# Fitting a nanobody to a Marinomonas Hpt domain

The starting design is a nanobody that lies across the helices of an Hpt domain protein from Marinomonas, touching them with all three CDR loops and part of its framework.

Target sequence: MIDKAYLDSLTELLGKSTVDQIRLEYVQDSTNKLNQLMSAWGNRDFEELQQLSHSLKSASLNMAAKQFAQQCEIIEKSAKKEDETPIQTVIESLSDLHRETLMALSGYFSMLK

Starting nanobody: EVQLVESGGGLVQPGGSLRLSCAASGFDSDSYYSIHWVRRAPGKGEELVARILDDGDTTYYADSVKGRFTISADISKNTAYLQMNSLRVEDTAVYYCARFDFGDPDDDDSTPSLHWGQGTLVTVSS

Structure prediction before any mutation:
């Protein structure tokens, strides 16, 4: 779900409180982008899907959310080709995976002193 | 060979402005990454000042610099910028550019790599 070794490296570099603040901003930003991504999918706006999924993958990698980022990559690559089938498959579980990702991040930081 | 080079530091009076640059070279053009400006004041630890993701739009700022500093990126030039306005004496520090790079392919060996520049000194003094 999350890459703990990366989170450990990030907290060593920037400090625990700074990374936790970045996490809180990620929660808000990723939720907003996911909503926009769902709207772009409903409109079949493949250019916007590609842009949003790229941004969401980047934000998710930067927050150690490797599994969620991998799903965003599938959407990004499929939107480039306007290939709807992989997008439909990923989108069916994307909101659940996002929620699980945010819970895993919250759990990591609740265990830090 | 990958490289980050900072420039734009110097001596400035309180209330003045500086623009720092972080030029990247040798990185995969399709990489996912983030650029961070981190500062180290004399006798103090490192403080994240600002960061920008490779989408050019997703930013973070430390509370101490919000409203005064702006991070931006010119992706075609592989360069990130930190525009520093309304500078204060407490902004005096060595400013480092740091890049987390995740590579282009999202695969099993996608351990992020961290790269630092050499730093550029900003001195705010009357």
């Amino acid at each position: 779900m999350i890459d703990k070794a990366y989170l450990d490296s990030l907290t060593e570099l920037l400090g625990k409180s700074t990374v936790d603040q970045i996490r809180l901003e990620y929660v808000q930003d990723s939720t907003n982008k996911l909503n926009q991504l769902m709207s772009a999918w409903g409109n079949r706006d493949f250019e916007e899907l590609q842009q949003l999924s790229h941004s969401l993958k980047s934000a998710s990698l930067n927050m150690a959310a490797k599994q969620f980022a991998q799903q965003c990559e599938i959407i990004e690559k499929s939107a480039k080709k306007e290939d709807e089938t992989p997008i439909q498959t990923v989108i069916e579980s994307l909101s659940d995976l996002h929620r699980e990702t945010l819970m895993a991040l919250s759990g990591y930081f609740s265990m830090l002193k | 060979e990958v490289q980050l080079v900072e420039s734009g530091g110097g001596l400035v009076q309180p209330g003045g402005s500086l623009r720092l640059s972080c030029a990247a070279s040798g990185f995969d053009s399709d990489s996912y990454y983030s650029i961070h400006w981190v500062r180290r004041a004399p006798g103090k630890g490192e403080e994240l000042v600002a960061r920008i993701l490779d989408d050019g739009d997703t930013t973070y700022y430390a509370d101490s610099v919000k409203g005064r500093f702006t991070i931006s990126a010119d992706i075609s030039k592989n360069t990130a910028y930190l525009q520093m306005n309304s500078l204060r004496v407490e902004d005096t520090a060595v400013y480092y550019c740091a890049r987390f790079d995740f590579g282009d392919p999202d695969d099993d060996d996608s351990t992020p790599s961290l790269h630092w520049g050499q730093g550029t000194l900003v001195t705010v003094s009357s």

Each chain is numbered sequentially, without an antibody scheme, and residues belong to the nanobody unless marked as the target's. In CDR1, Y32 rests against target H54, K57, S58 and L61. In CDR2, L53 meets target A59 and N62, while D55 forms a salt bridge with target K33. In CDR3, F100 and F102 cover target Y6 and nearby leucines.

Every structure and outcome here is a computer prediction, untested by experiment.

## 1. What does S34→A + F102→P + T111→E do?

It is expected to make little difference, so the starting design remains the current lead. Alanine gives up the hydrogen bond from S34 to target N62. Proline keeps the phenylalanine's contacts with target Y6 and L61 but loses target N62, and F100 slips off target L13. Position 111 has no stable contact either way.

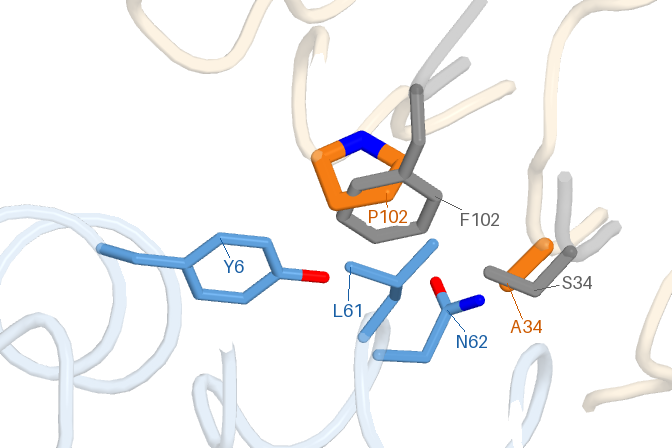
F102→P and S34→A beside target Y6, L61 and N62, with old side chains gray, new ones orange and target residues blue. Only one of the repeated predictions is pictured each time, with dashes for its possible hydrogen bonds; the text follows the consensus of the predictions, so the two can differ.

## 2. How does R51→E + D54→N + F100→S fare?

This candidate is expected to hurt badly, and it has no reliable pose. In the current lead, R51 touches target I22, D54 hydrogen-bonds to target S58, and F100 covers target Y6, L10 and L13. A small, polar serine probably suits that hydrophobic patch poorly, though either charge change could also matter.

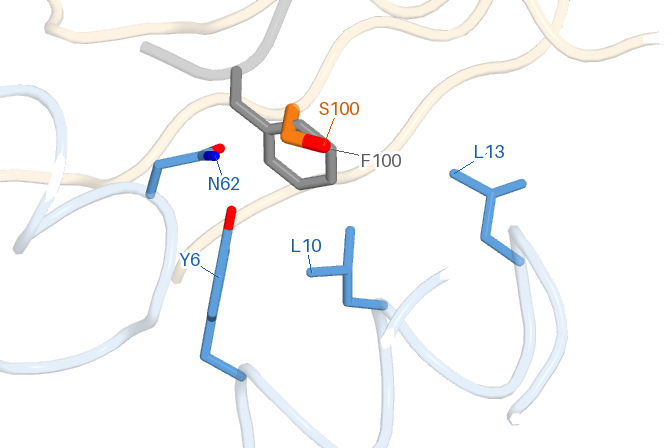
F100→S beside target Y6, L10, L13 and N62.

## 3. What follows from R51→M + D104→N?

The pair is expected to hurt, and the nanobody's placement becomes uncertain. D104 has no lasting contact to lose, whereas R51 lies against target I22, so suspicion leans toward the loss of arginine.

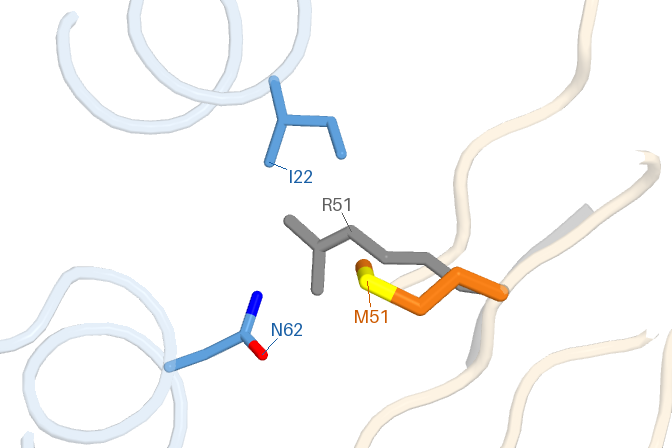
R51→M near target I22 and N62.

## 4. What would you predict for L53→F + D54→A?

Together they are expected to hurt severely, leaving no dependable pose. Phenylalanine may fit poorly where leucine meets target A59 and N62, and alanine cannot make aspartate's hydrogen bond to target S58.

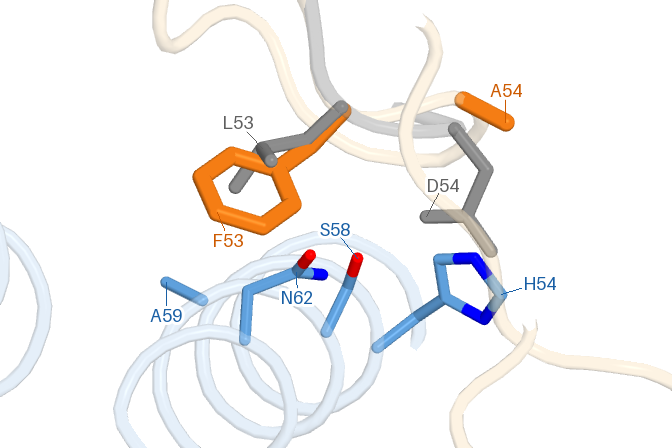
L53→F and D54→A, overlaid on the earlier pose, with target H54, S58, A59 and N62.

## 5. And for Y32→Q + D55→Q?

These replacements are expected to hurt greatly, and no clear arrangement emerges. The first removes a tyrosine that lies along a target helix and hydrogen-bonds to target H54 and E76. The second removes the charge that pairs with target K33. Either loss could be responsible.

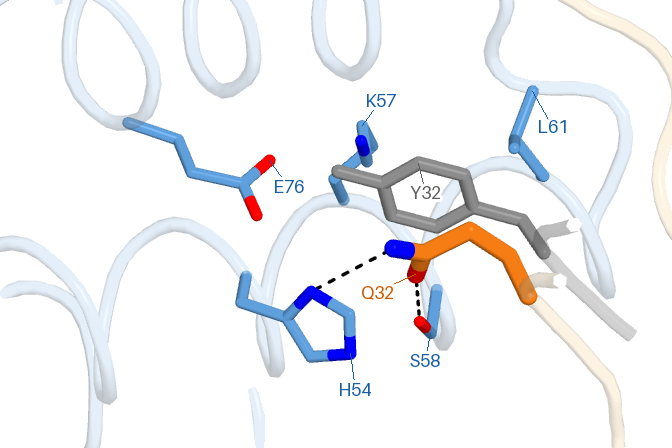
Y32→Q among target H54, K57, S58, L61 and E76.

## 6. Does S34→T + T59→R help or hurt?

It is expected to hurt. Threonine retains the hydrogen bond to target N62 and adds packing there, while position 59 loses only a glancing touch on target E25. L53 and T58 even gain interactions, so the contacts do not explain this result.

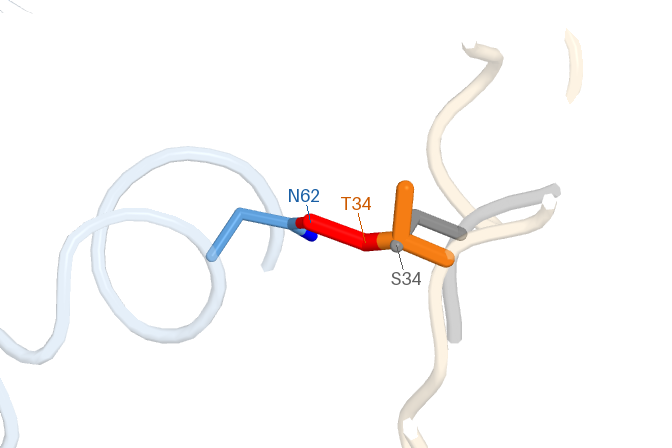
S34→T next to target N62.

## 7. What happens with Y32→F + D54→Q + D104→S?

The combination is expected to hurt a great deal, and it cannot be placed with confidence. Phenylalanine keeps the ring of Y32 but lacks its hydrogen-bonding hydroxyl. Glutamine changes both reach and charge opposite target S58. Both seem likelier causes than position 104, which has no steady partner in the current lead.

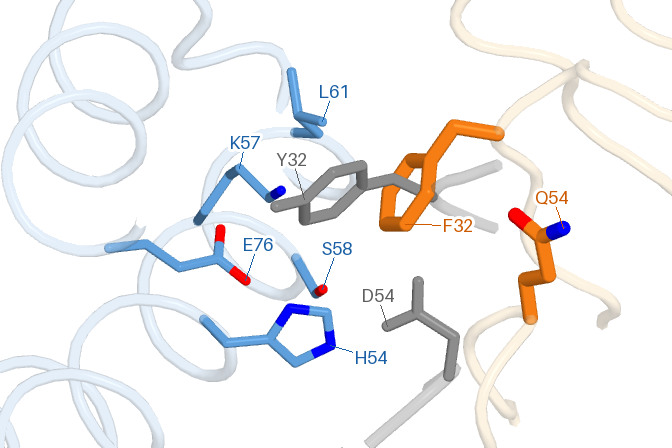
Y32→F and D54→Q with target H54, K57, S58, L61 and E76.

## 8. How about Y32→W + R51→K + L53→W?

This set is expected to hurt sharply, with no trustworthy pose. Tryptophans bring extra bulk to the sites facing target K57, A59 and N62, and lysine alters the side chain beside target I22. Crowding is plausible, but the effects cannot be separated.

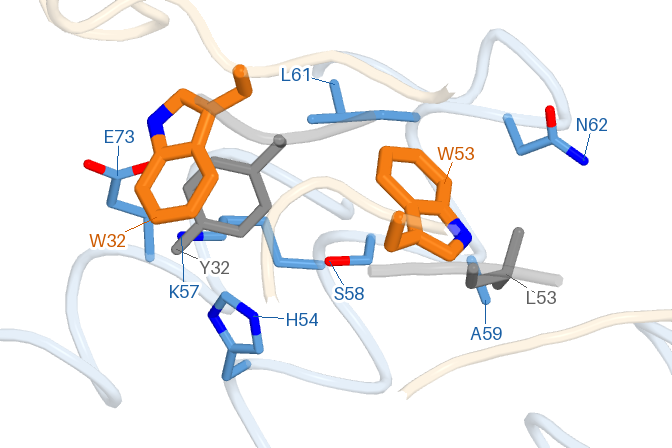
Y32→W and L53→W with target H54, K57, S58, A59, L61, N62 and E73.

## 9. What comes of F100→I + F102→P + D104→G?

This candidate is expected to help, and it becomes the current lead, carrying all three replacements forward. Isoleucine stays on target Y6 and L13 while letting go of target L10. Proline preserves the contacts with target Y6, L61 and N62, and glycine just grazes target L61 and K66.

Now look next door. The unchanged P105 gains packing against target A69 and Q70, plus a backbone hydrogen bond to the latter. Proline restricts a backbone and glycine frees it, so together they may reshape CDR3 to suit this helix. F102→P brings no gain in candidate 1, which suggests that its company matters.

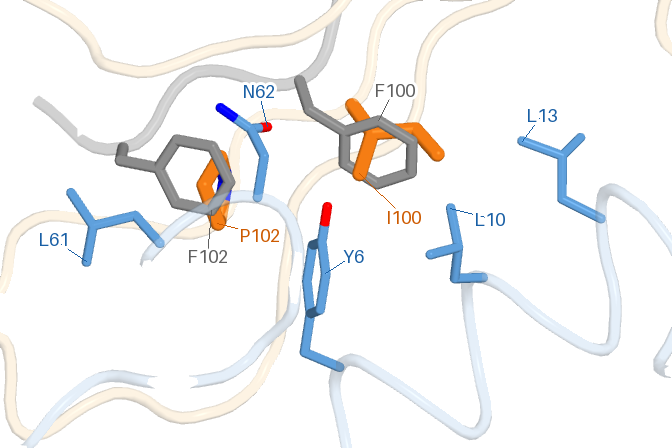
F100→I and F102→P against target Y6, L10, L13, L61 and N62.

## 10. Where does D54→Y + P105→Y + S110→N take us?

Relative to the current lead, it is expected to hurt. Y105 keeps proline's packing but trades the backbone hydrogen bond to target Q70 for a hydrogen bond to target E73, and position 110 sheds only faint contacts. CDR2 loses more: the hydrogen bonds from D54, D55 and T58 to target S58, S55 and K33 all disappear. That polar network may account for the cost.

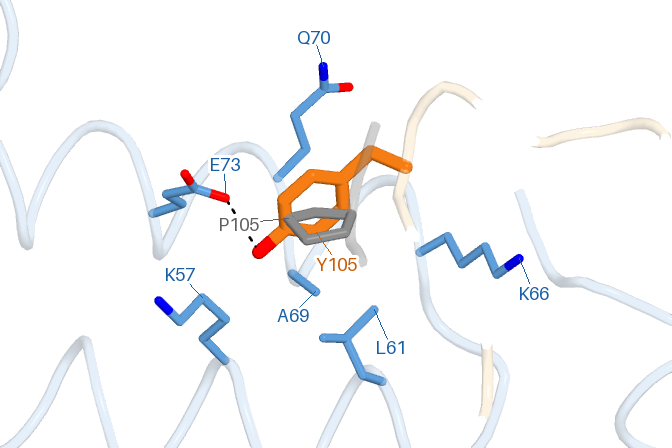
P105→Y with target K57, L61, K66, A69, Q70 and E73.

## 11. What is the effect of S110→Y + L114→F?

No clear change is expected, and the current lead stands. Phenylalanine keeps leucine's contact with target L13 and also reaches target S9, while Y110 merely brushes target K66. Meanwhile L48 and R51 leave target I22, and R51 loses its hydrogen bond to the backbone of target N62. Gains and losses may cancel.

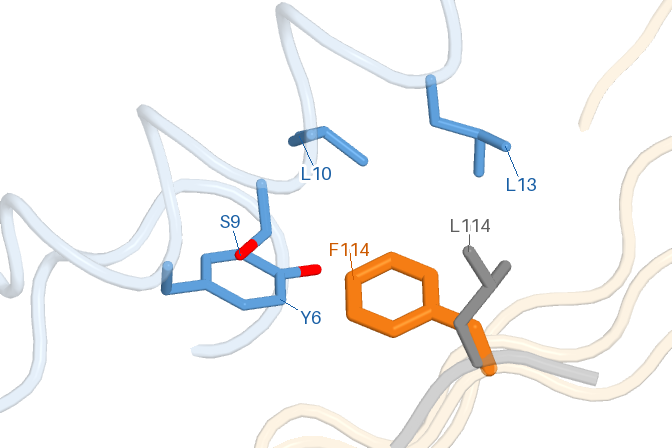
L114→F beside target Y6, S9, L10 and L13.

## 12. How does D106→S + D109→S + S110→A compare?

It is expected to leave things much as they are, and it is not adopted. S106 removes a negative charge near target E73, but also gives up a hydrogen bond to target Q70, perhaps an even trade. Positions 109 and 110 lose only marginal contacts.

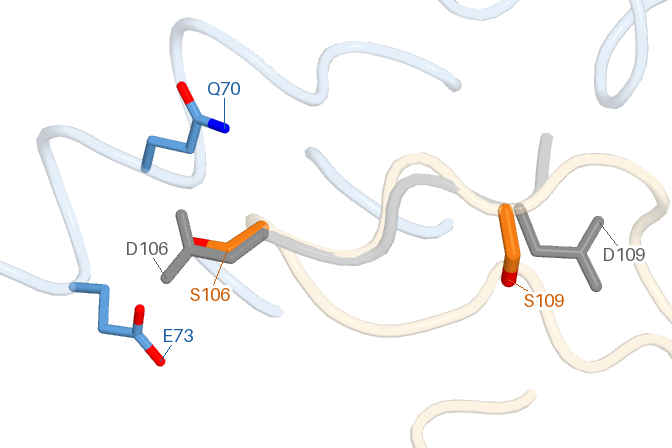
D106→S and D109→S with target Q70 and E73.

## 13. What should we make of S34→A + G103→L + P112→G?

The trio is expected to hurt. Leucine settles against target L61, which glycine only skims, but G112 abandons proline's contacts with target Y6 and S9. Hydrogen bonds to target N62 and Q70 also vanish. Since S34→A is tolerated in candidate 1, the CDR3 replacements look more suspect, possibly because they change where the loop can bend.

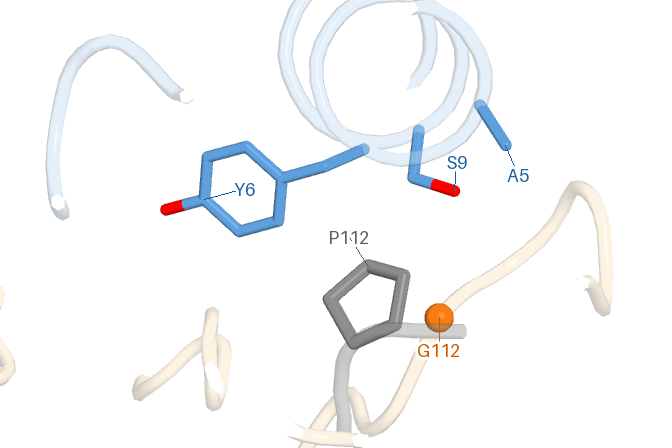
P112→G near target A5, Y6 and S9.

## 14. What if we try L53→W + P105→Q?

Doing so is expected to hurt heavily, and the pose becomes unreliable. Tryptophan may crowd leucine's place at target A59 and N62. Glutamine removes the rigid proline ring that rests on target L61, A69, Q70 and E73.

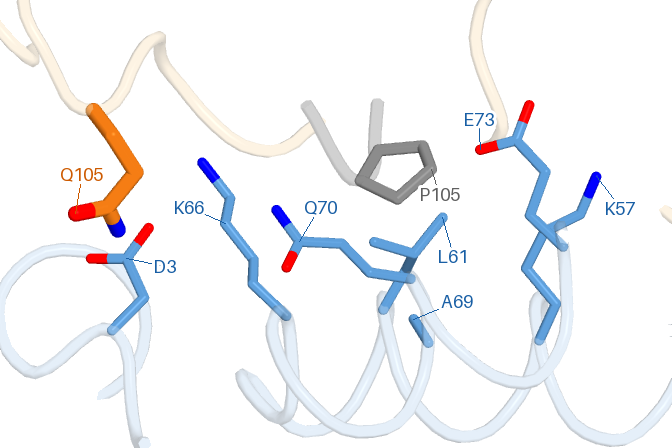
P105→Q, overlaid on the earlier pose, with target residues including L61, A69, Q70 and E73.

## 15. Which way does Y32→F + P112→F go?

It is expected to hurt considerably, yielding no convincing pose. In the current lead, Y32 hydrogen-bonds to target K57 and P112 sits against target Y6 and S9. The missing hydroxyl, shared with candidate 7, may be to blame, as may a bulky ring in proline's place.

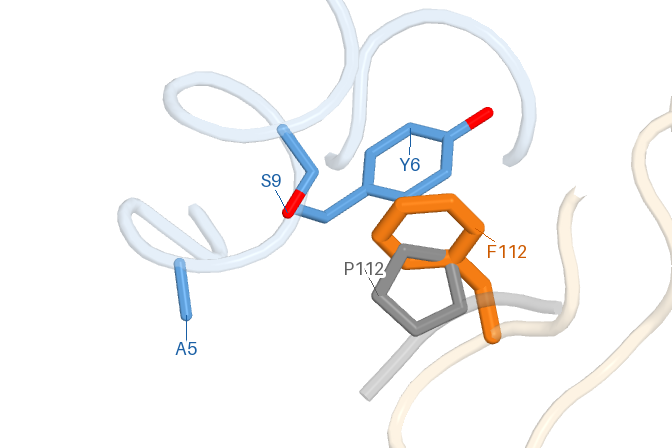
P112→F near target A5, Y6 and S9.

## 16. What does R51→E + G103→I + P105→L bring?

These replacements are expected to hurt badly. Yet E51 still hydrogen-bonds to target N62, L105 keeps proline's contacts, and I103 reaches target D3, Y6, A64 and K66. On the other side, position 51 leaves target I22, and P102 comes away from target Y6 and N62. Isoleucine may be displacing its neighbor; new contacts need not mean a better fit.

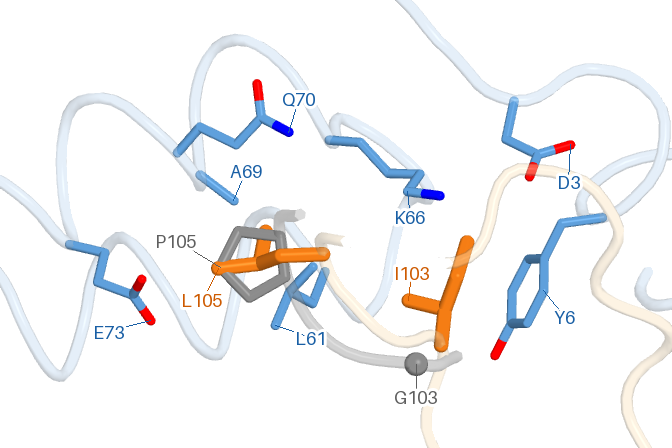
P105→L and G103→I with target D3, Y6, L61, K66, A69, Q70 and E73.

## 17. How does D101→E + L114→I turn out?

The pair is expected to help, and both replacements join the current lead. Locally, little changes: position 101 still has no stable target contact, and isoleucine meets target L13 as leucine does. Between them, however, the backbones of D108 and S110 gain hydrogen bonds to target K66 and D3 respectively, and D109 comes against target D3.

A better-seated CDR3 may outweigh the contacts that L48 and R51 lose at target I22 and that R51 loses at target N62. Neither replacement can take the credit alone.

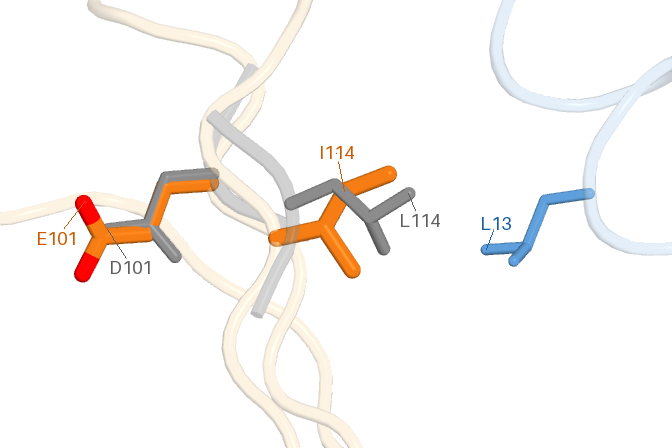
L114→I and D101→E with target L13.

## 18. What do you expect from D106→S + D108→E + S110→K?

This candidate is expected to hurt. K110 keeps the backbone hydrogen bond to target D3, and S106 removes the like charge near target E73. But E108 loses the backbone bond to target K66, and D109 no longer presses against target D3. The loop's shape may matter more here than its charges.

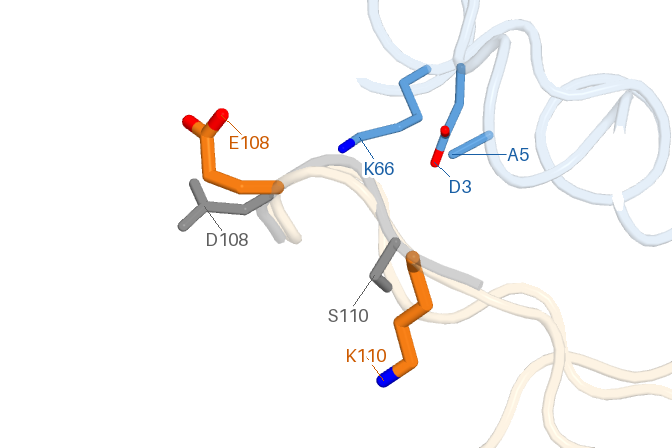
S110→K and D108→E with target D3, A5 and K66.

## 19. What about L53→Y + D109→E?

Together they are expected to hurt severely. Tyrosine still contacts target A59 and N62, but E109 loses aspartate's salt bridge to target K66. Elsewhere, S110 loses its bond to target D3, Y60 leaves target Q21, and the nanobody's own K66 loses a salt bridge to target E25. Such scattered losses suggest a shift across the interface.

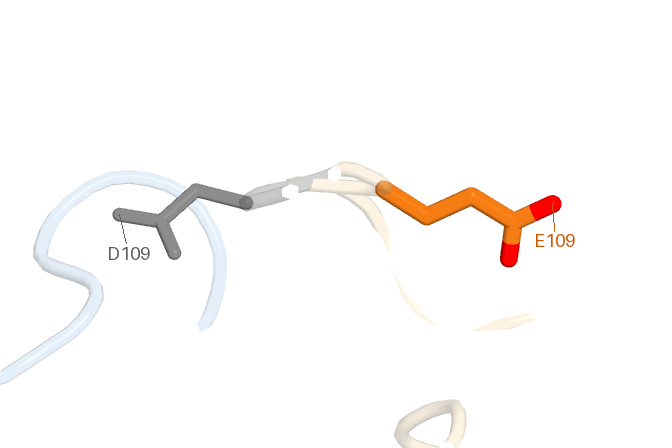
D109→E, with the old binder overlaid on the new pose and no target residue close enough to draw.

## What does this target want from a binder?

The best design overall is candidate 17, carrying F100→I + D101→E + F102→P + D104→G + L114→I. Together these are expected to help greatly relative to the start, and the predicted interface is confident.

Final nanobody: EVQLVESGGGLVQPGGSLRLSCAASGFDSDSYYSIHWVRRAPGKGEELVARILDDGDTTYYADSVKGRFTISADISKNTAYLQMNSLRVEDTAVYYCARIEPGGPDDDDSTPSIHWGQGTLVTVSS

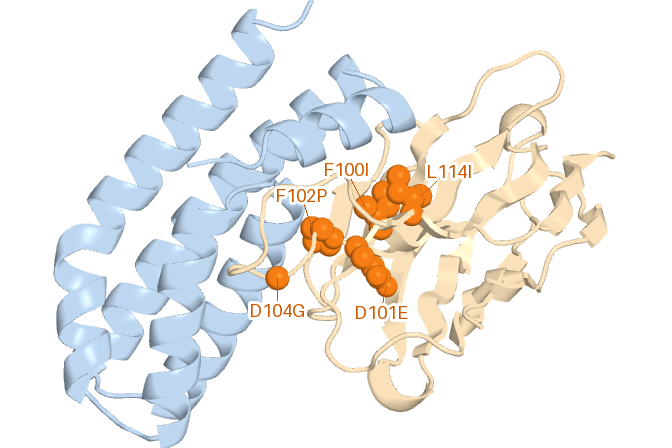
The whole final complex, with the target pale blue, the binder pale orange and side chains that differ from the start as orange spheres.

The predictions favor hydrophobic cover for target L13, supplied by I100, I114 and framework W116, with L48 on target L14 and T18. They favor prolines at 102, 105 and 112, lying against target Y6, S9, L61, A69 and Q70, with glycines at 103 and 104. The acidic stretch of CDR3 seems best placed when the loop's backbone hydrogen-bonds to target K66 and D3, and D109 pairs with target K66.

In CDR1 and CDR2, they favor the original residues: tyrosine at 32 against target K57 and L61, a small serine at 34 and leucine at 53 by target N62, and Y60 on target Q21, I22 and E25. Short polar side chains at 54, 55 and 58 supply hydrogen bonds to target S58, S55 and K33.

They disfavor aromatic rings at 53, bulky residues at 103, and replacing Y32, D54, P105 or P112. Every candidate that replaces R51 also fares worse, although its contacts do not explain why. Since all the replacements come in combinations, these warnings are patterns across candidates, with no single residue's effect isolated.